# A minibinder against single-stranded DNA-binding protein

The starting design is a 69-residue minibinder that lays two helices and a loop against single-stranded DNA-binding protein from Eubacterium. All structures and binding effects described here are computed, with none measured.

Target sequence: MLTNGVITHFEKLVGYRSKTYKAYFEKQDNSKNSKDGEKASHALFVAVPTLKELPFQNGDLIVIGKCSLKIDNTSEKAKSDSYRQLRNNCKVYTVSSVEPCLFGSKRMWHYELGCD

Starting binder: SERMERVRRRLDEALDRAEAERERNELERLIMGLRFAMRNGGSPPPSFKPLPELMAEGERAIEEAARRQ

In silico complex, binder last:
């Protein structure tokens, strides 16, 4: 399946633990999408090839590229500080839709993420 | 649309039977463009051809694959 880089995914339900995935991603022009219609206008579209279920959920975070910053869950202050560091130093997208596409040709199996 | 879904499905079937890597890569690109368009109000990603051209390419690829069967 077509890919154009990597993303770093931060899984909210497990303290924003992160993992890097090969993906196809494309930033979307919200002004043009708004004029063409109200539908499904996300700031970032991401497709992640996979043969397995992946733990993507709404509220998770996406950073384009390999991100070495980690969320520190050893205290509430550490978590808040590291979360702020992440958002201050990276463009952070939040997953707002998840569509598993595990059908058709296995070469095309993937997840689609709408991110804002 | 129902037409886009039918074309996408037939492209998936053609992809499973394709043997040449170049043909597989072409089919994968077409399927990706159509899947995105179906979720984005008929608009493929900016790096893809407009939907009418993408659909025409898809239909030609289906016909070509059918002749090989």

The binder's first helix follows the target's F103–S105 loop and reaches the helical residues R107 and M108 just beyond it. The second helix runs from those same residues across target strands bearing Y24, F45, H110 and E112. The binder loop that follows meets target Y24 and E26.

## N40→D

What does N40→D do in the binder's second helix? Predicted affinity rises sharply, and this variant becomes the current lead. The asparagine only grazes target K39, and the aspartate only grazes target E99, so direct contacts do not explain the gain. Elsewhere, binder M32 picks up target M108, and binder F36 trades target Q28 for M1.

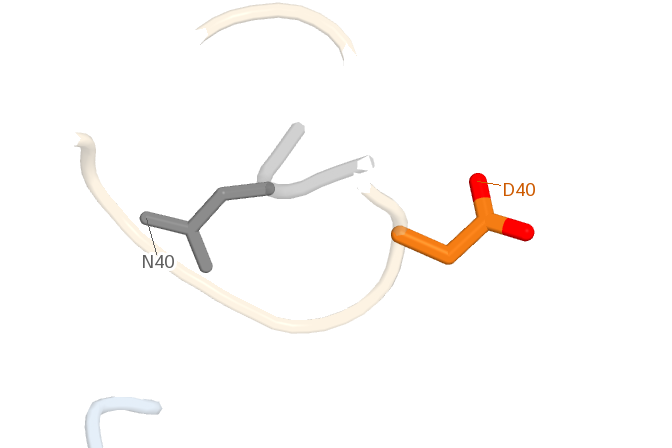
N40→D, with the old binder overlaid on the new pose, the old side chain gray and the new orange; no target residue (blue in other close-ups) is near enough to draw. In every panel, a dashed line is a polar contact in that particular model; the description keeps to bonds found in a majority of the models.

## R39→L

How does R39→L fare one position earlier? It underperforms in silico, so arginine stays. Both side chains rest against target F45, but only arginine forms a salt bridge with target E112. Losing that charge pairing is a plausible cost.

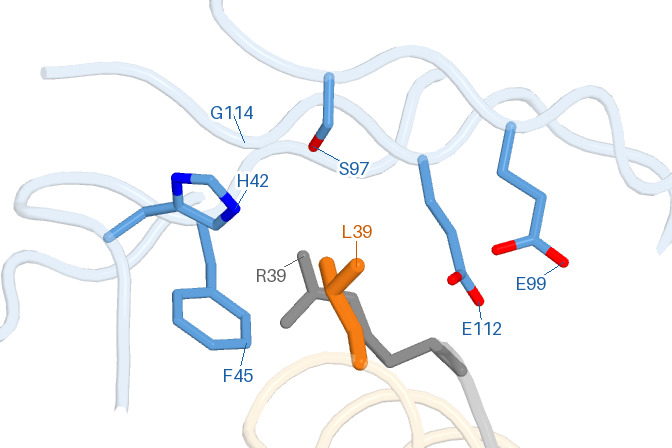
R39→L near target F45, E99 and E112.

## F36→S

What follows from F36→S in the second helix? Predicted affinity falls steeply. The phenylalanine sits among target M1, F45, A47, H110 and E112, whereas serine scarcely reaches F45 and E112. A small polar group probably leaves this partly hydrophobic surface uncovered.

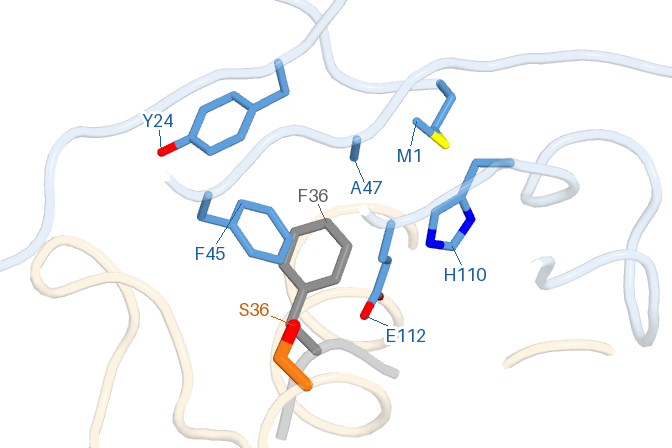
F36→S among target M1, F45, A47, H110 and E112.

## D40→L + P46→E

What happens when D40→L + P46→E alters the second helix and the loop together? Predicted affinity holds about level, and the current lead is kept. Leucine brushes target Q28 and F45. In the loop, proline's packing against target E26 gives way to a backbone hydrogen bond, while the new negative charge lies near target E26 and D29. These effects may cancel, but the replacements cannot be judged separately.

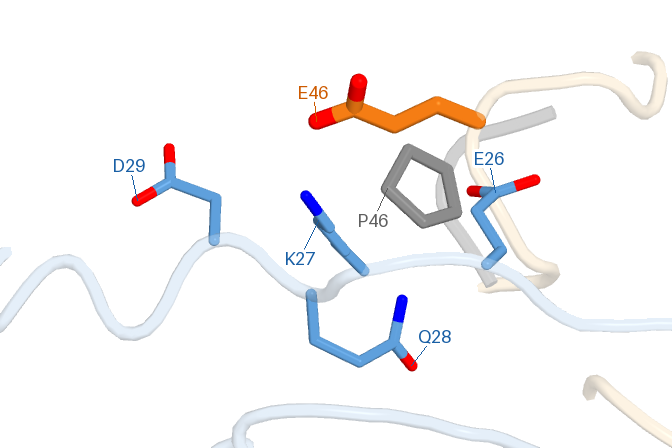
P46→E beside target E26, K27, Q28 and D29.

## D16→E

Does D16→E matter in the first helix? It is predicted to diminish binding. Either acid touches and hydrogen-bonds to target S105, so the local contacts offer little explanation. Binder D12 does lose its packing against that serine, suggesting that the longer side chain may disturb its neighbours.

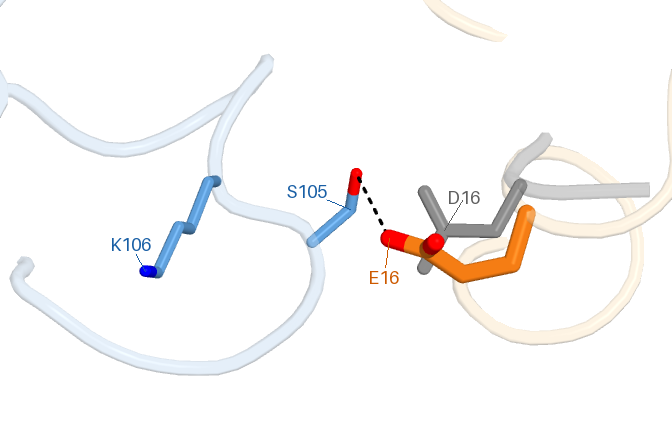
D16→E beside target S105 and K106.

## D40→H

How does D40→H compare with the current lead? It underperforms by a wide margin in silico. Histidine makes a hydrogen bond to target E112 that aspartate lacks. However, binder M32 loses target M108, and binder F36 loses target M1 and A47. The new bond may come at the expense of more useful hydrophobic packing.

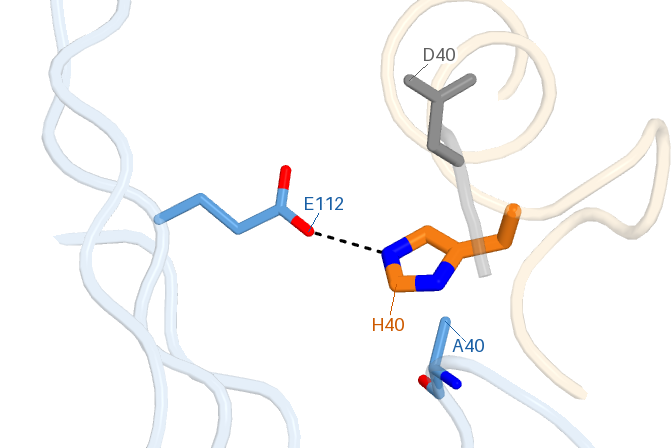
D40→H near target A40 and E112, with the old binder overlaid on the new pose.

## I31→E

What is the effect of I31→E in the second helix? Predicted affinity falls sharply. Isoleucine lies against target M108, and with glutamate the binder has no reliably modelled placement. A charged group is probably a poor partner for the nonpolar methionine.

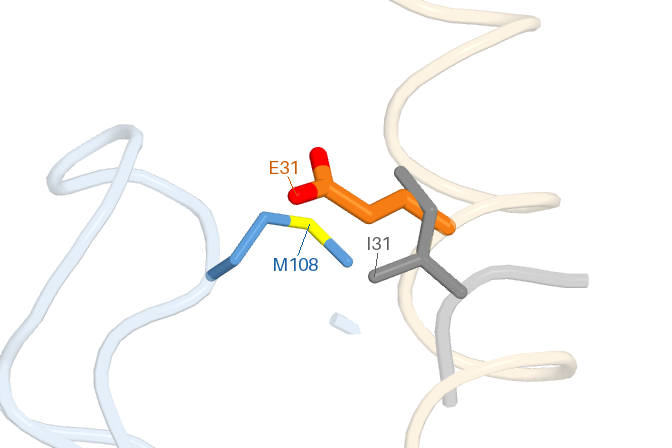
I31→E next to target M108.

## L15→Q

And L15→Q, in the first helix? This replacement is predicted to diminish binding greatly. Leucine nestles against target R107 and M108, while the glutamine variant cannot be positioned with confidence. As at binder position 31, the likely lesson is that target M108 suits a hydrophobic neighbour here.

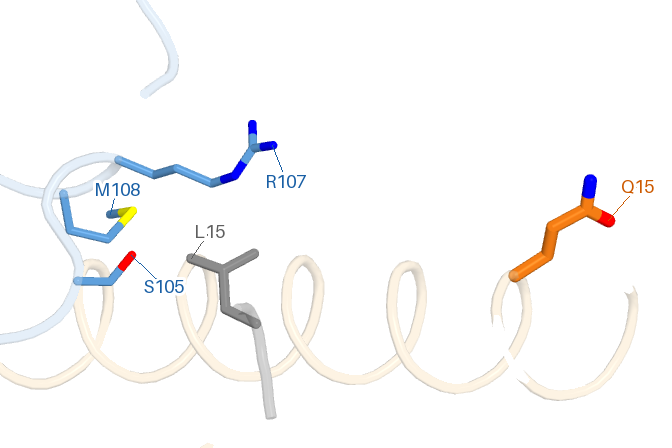
L15→Q near target S105, R107 and M108, with the variant overlaid on the earlier pose.

## M32→A

Where does M32→A leave the design? Predicted affinity falls far below that of the current lead. From the second helix, methionine reaches target M1, L2, Y24 and M108, but alanine makes only glancing contact with M108. Binder F48 gains contact with target L2, apparently too little to make up for the missing side chain.

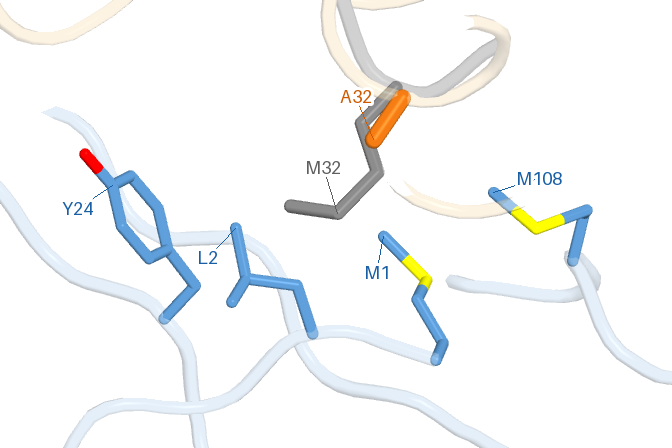
M32→A among target M1, L2, Y24 and M108.

## L15→F + R39→M

What does L15→F + R39→M, one replacement in each contacting helix, produce? The variant strongly underperforms in silico. Phenylalanine keeps leucine's partners and adds target S105. Methionine still touches target F45 and E112 but cannot form arginine's salt bridge. Either the added bulk or the lost charge could be responsible.

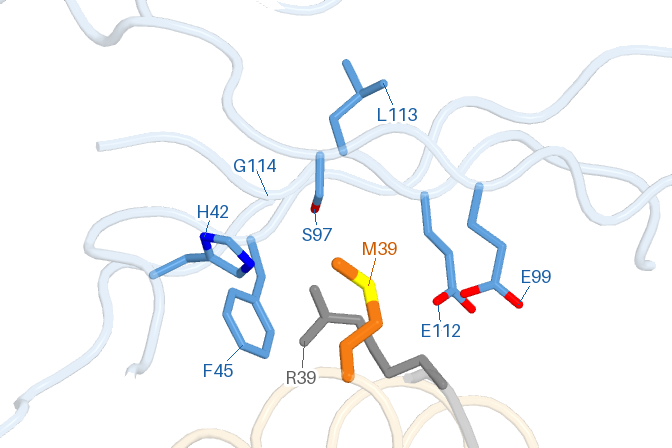
R39→M near target F45, E99 and E112.

## M32→Q + S47→D

How does M32→Q + S47→D turn out? The pair is predicted to boost binding and joins D40 in the current lead. Glutamine retains methionine's contacts with target M1, L2 and M108, gives up Y24, and adds a hydrogen bond to the L2 backbone. Unlike alanine, it offers a reach similar to methionine's.

In the binder loop, serine's hydrogen bonds to target E26 are exchanged for an aspartate that touches and hydrogen-bonds to target Y24. Both replacements make chemical sense, but neither can take the credit alone.

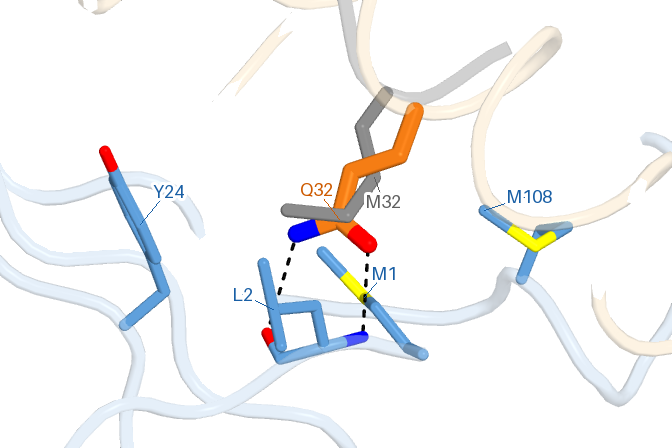
M32→Q among target M1, L2, Y24 and M108.

## R8→L + E28→L

What comes of R8→L + E28→L, which removes a charge from each contacting helix? Predicted affinity falls a long way. Binder R8 leans on target F103, while leucine there finds no lasting partner. Binder L28 still touches target R107 and M108, but lacks glutamate's salt bridge to R107 and its hydrogen bond to the target's M1 backbone. Losses at either site could account for the result.

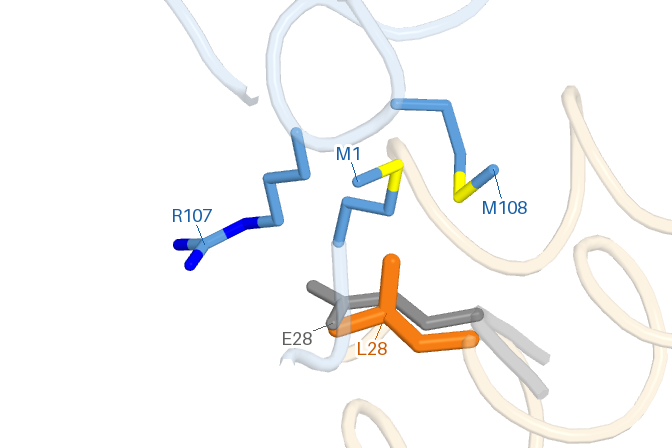
E28→L beside target M1, R107 and M108.

## R35→L

Does R35→L in the second helix shift the balance? Predicted affinity is essentially unchanged, and arginine is retained. Leucine preserves the packing against target F103 without arginine's hydrogen bond to that residue's backbone, suggesting that the bond is dispensable in this setting.

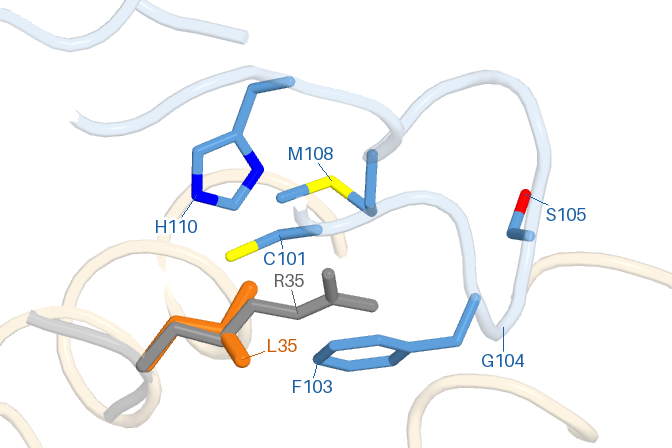
R35→L near target F103, M108 and H110.

## R39→F

What does an aromatic ring do in R39→F? It is predicted to diminish binding severely. The current lead's arginine touches target F45 and pairs with target E112, whereas the variant's placement is too uncertain to read contacts from. Every hydrophobic replacement tried here, alone or paired, accompanies a computed loss, which points toward a preference for arginine.

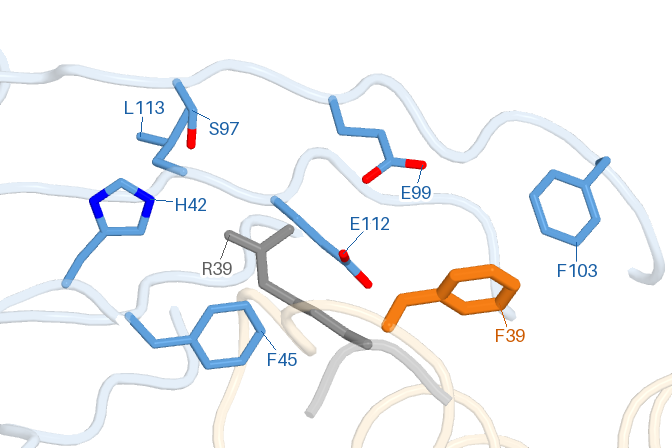
R39→F near target F45, E99 and E112, with the variant overlaid on the earlier pose.

## D12→E

How does D12→E fare in the first helix? It outperforms the current lead in silico and is carried forward. Both acids touch target S105 and hydrogen-bond to its backbone, but glutamate exchanges contact with target G104 for M108. Its extra methylene may supply useful reach, although the same lengthening at binder position 16 finds no new partner.

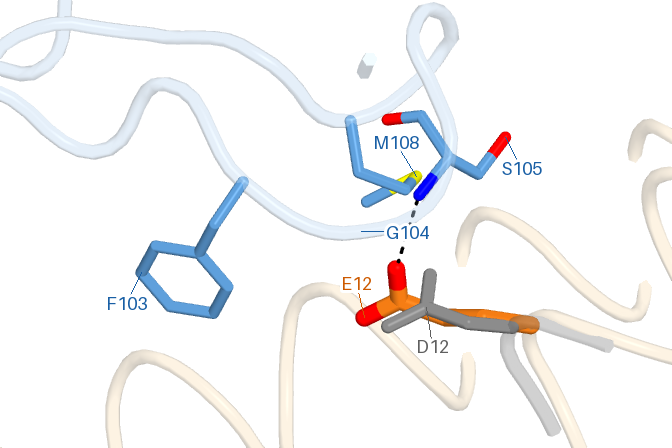
D12→E beside target G104, S105 and M108.

## R35→Y

What about R35→Y in the second helix? Predicted affinity falls heavily, so arginine remains. Tyrosine keeps contact with target F103 and M108 and adds H110, but loses the hydrogen bond to the F103 backbone. Since leucine forgoes that bond with little effect, the bulky ring is a likelier cause. Binder E28 also loses its hydrogen bond to the target's M1 backbone.

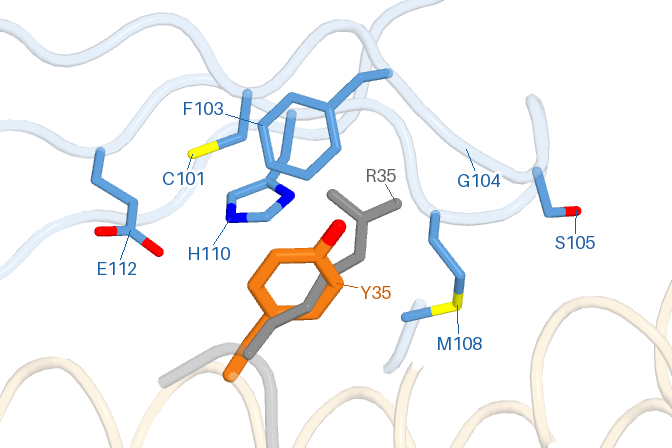
R35→Y near target F103, M108 and H110.

## The final design and what the target wants

The best design carries D12→E + M32→Q + N40→D + S47→D. It far outperforms the start in silico, and its interface is predicted with confidence.

Final binder: SERMERVRRRLEEALDRAEAERERNELERLIQGLRFAMRDGGSPPPDFKPLPELMAEGERAIEEAARRQ

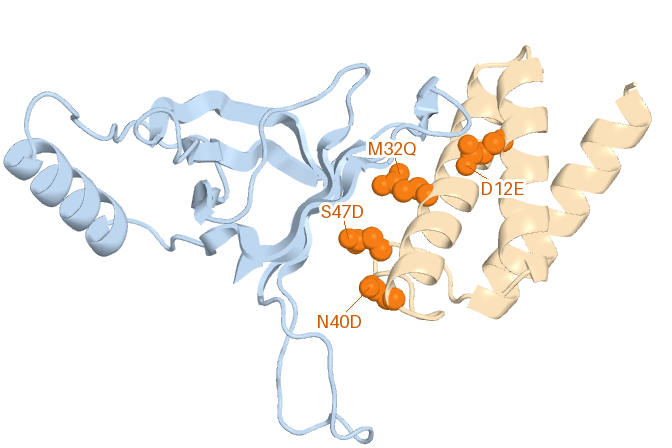
The final complex, with the target pale blue, the binder pale orange and side chains that differ from the start as orange spheres.

The predictions favor hydrophobic side chains at binder positions 15 and 31, where leucine and isoleucine meet target M108, and phenylalanine at 36 against target M1, Y24, F45 and A47. Binder position 32 appears to need enough length to reach target M1 and L2, with glutamine favored alongside a D47 that hydrogen-bonds to target Y24.

Around this core, they favor binder E12 and D16 facing target S105. They also favor keeping binder R8 against target F103 and binder E28 paired with target R107, though these were only changed together. Arginine is preferred at binder position 39 beside target F45, even though its salt bridge is absent from the final model. Position 35 accepts arginine or leucine against target F103. At position 40, aspartate does better than asparagine or histidine for unclear reasons, and leucine is tolerated together with P46→E.

The predictions argue against polar replacements at binder positions 15 and 31, small side chains at 32 and 36, a longer acid at 16, tyrosine at 35 and hydrophobic replacements at 39.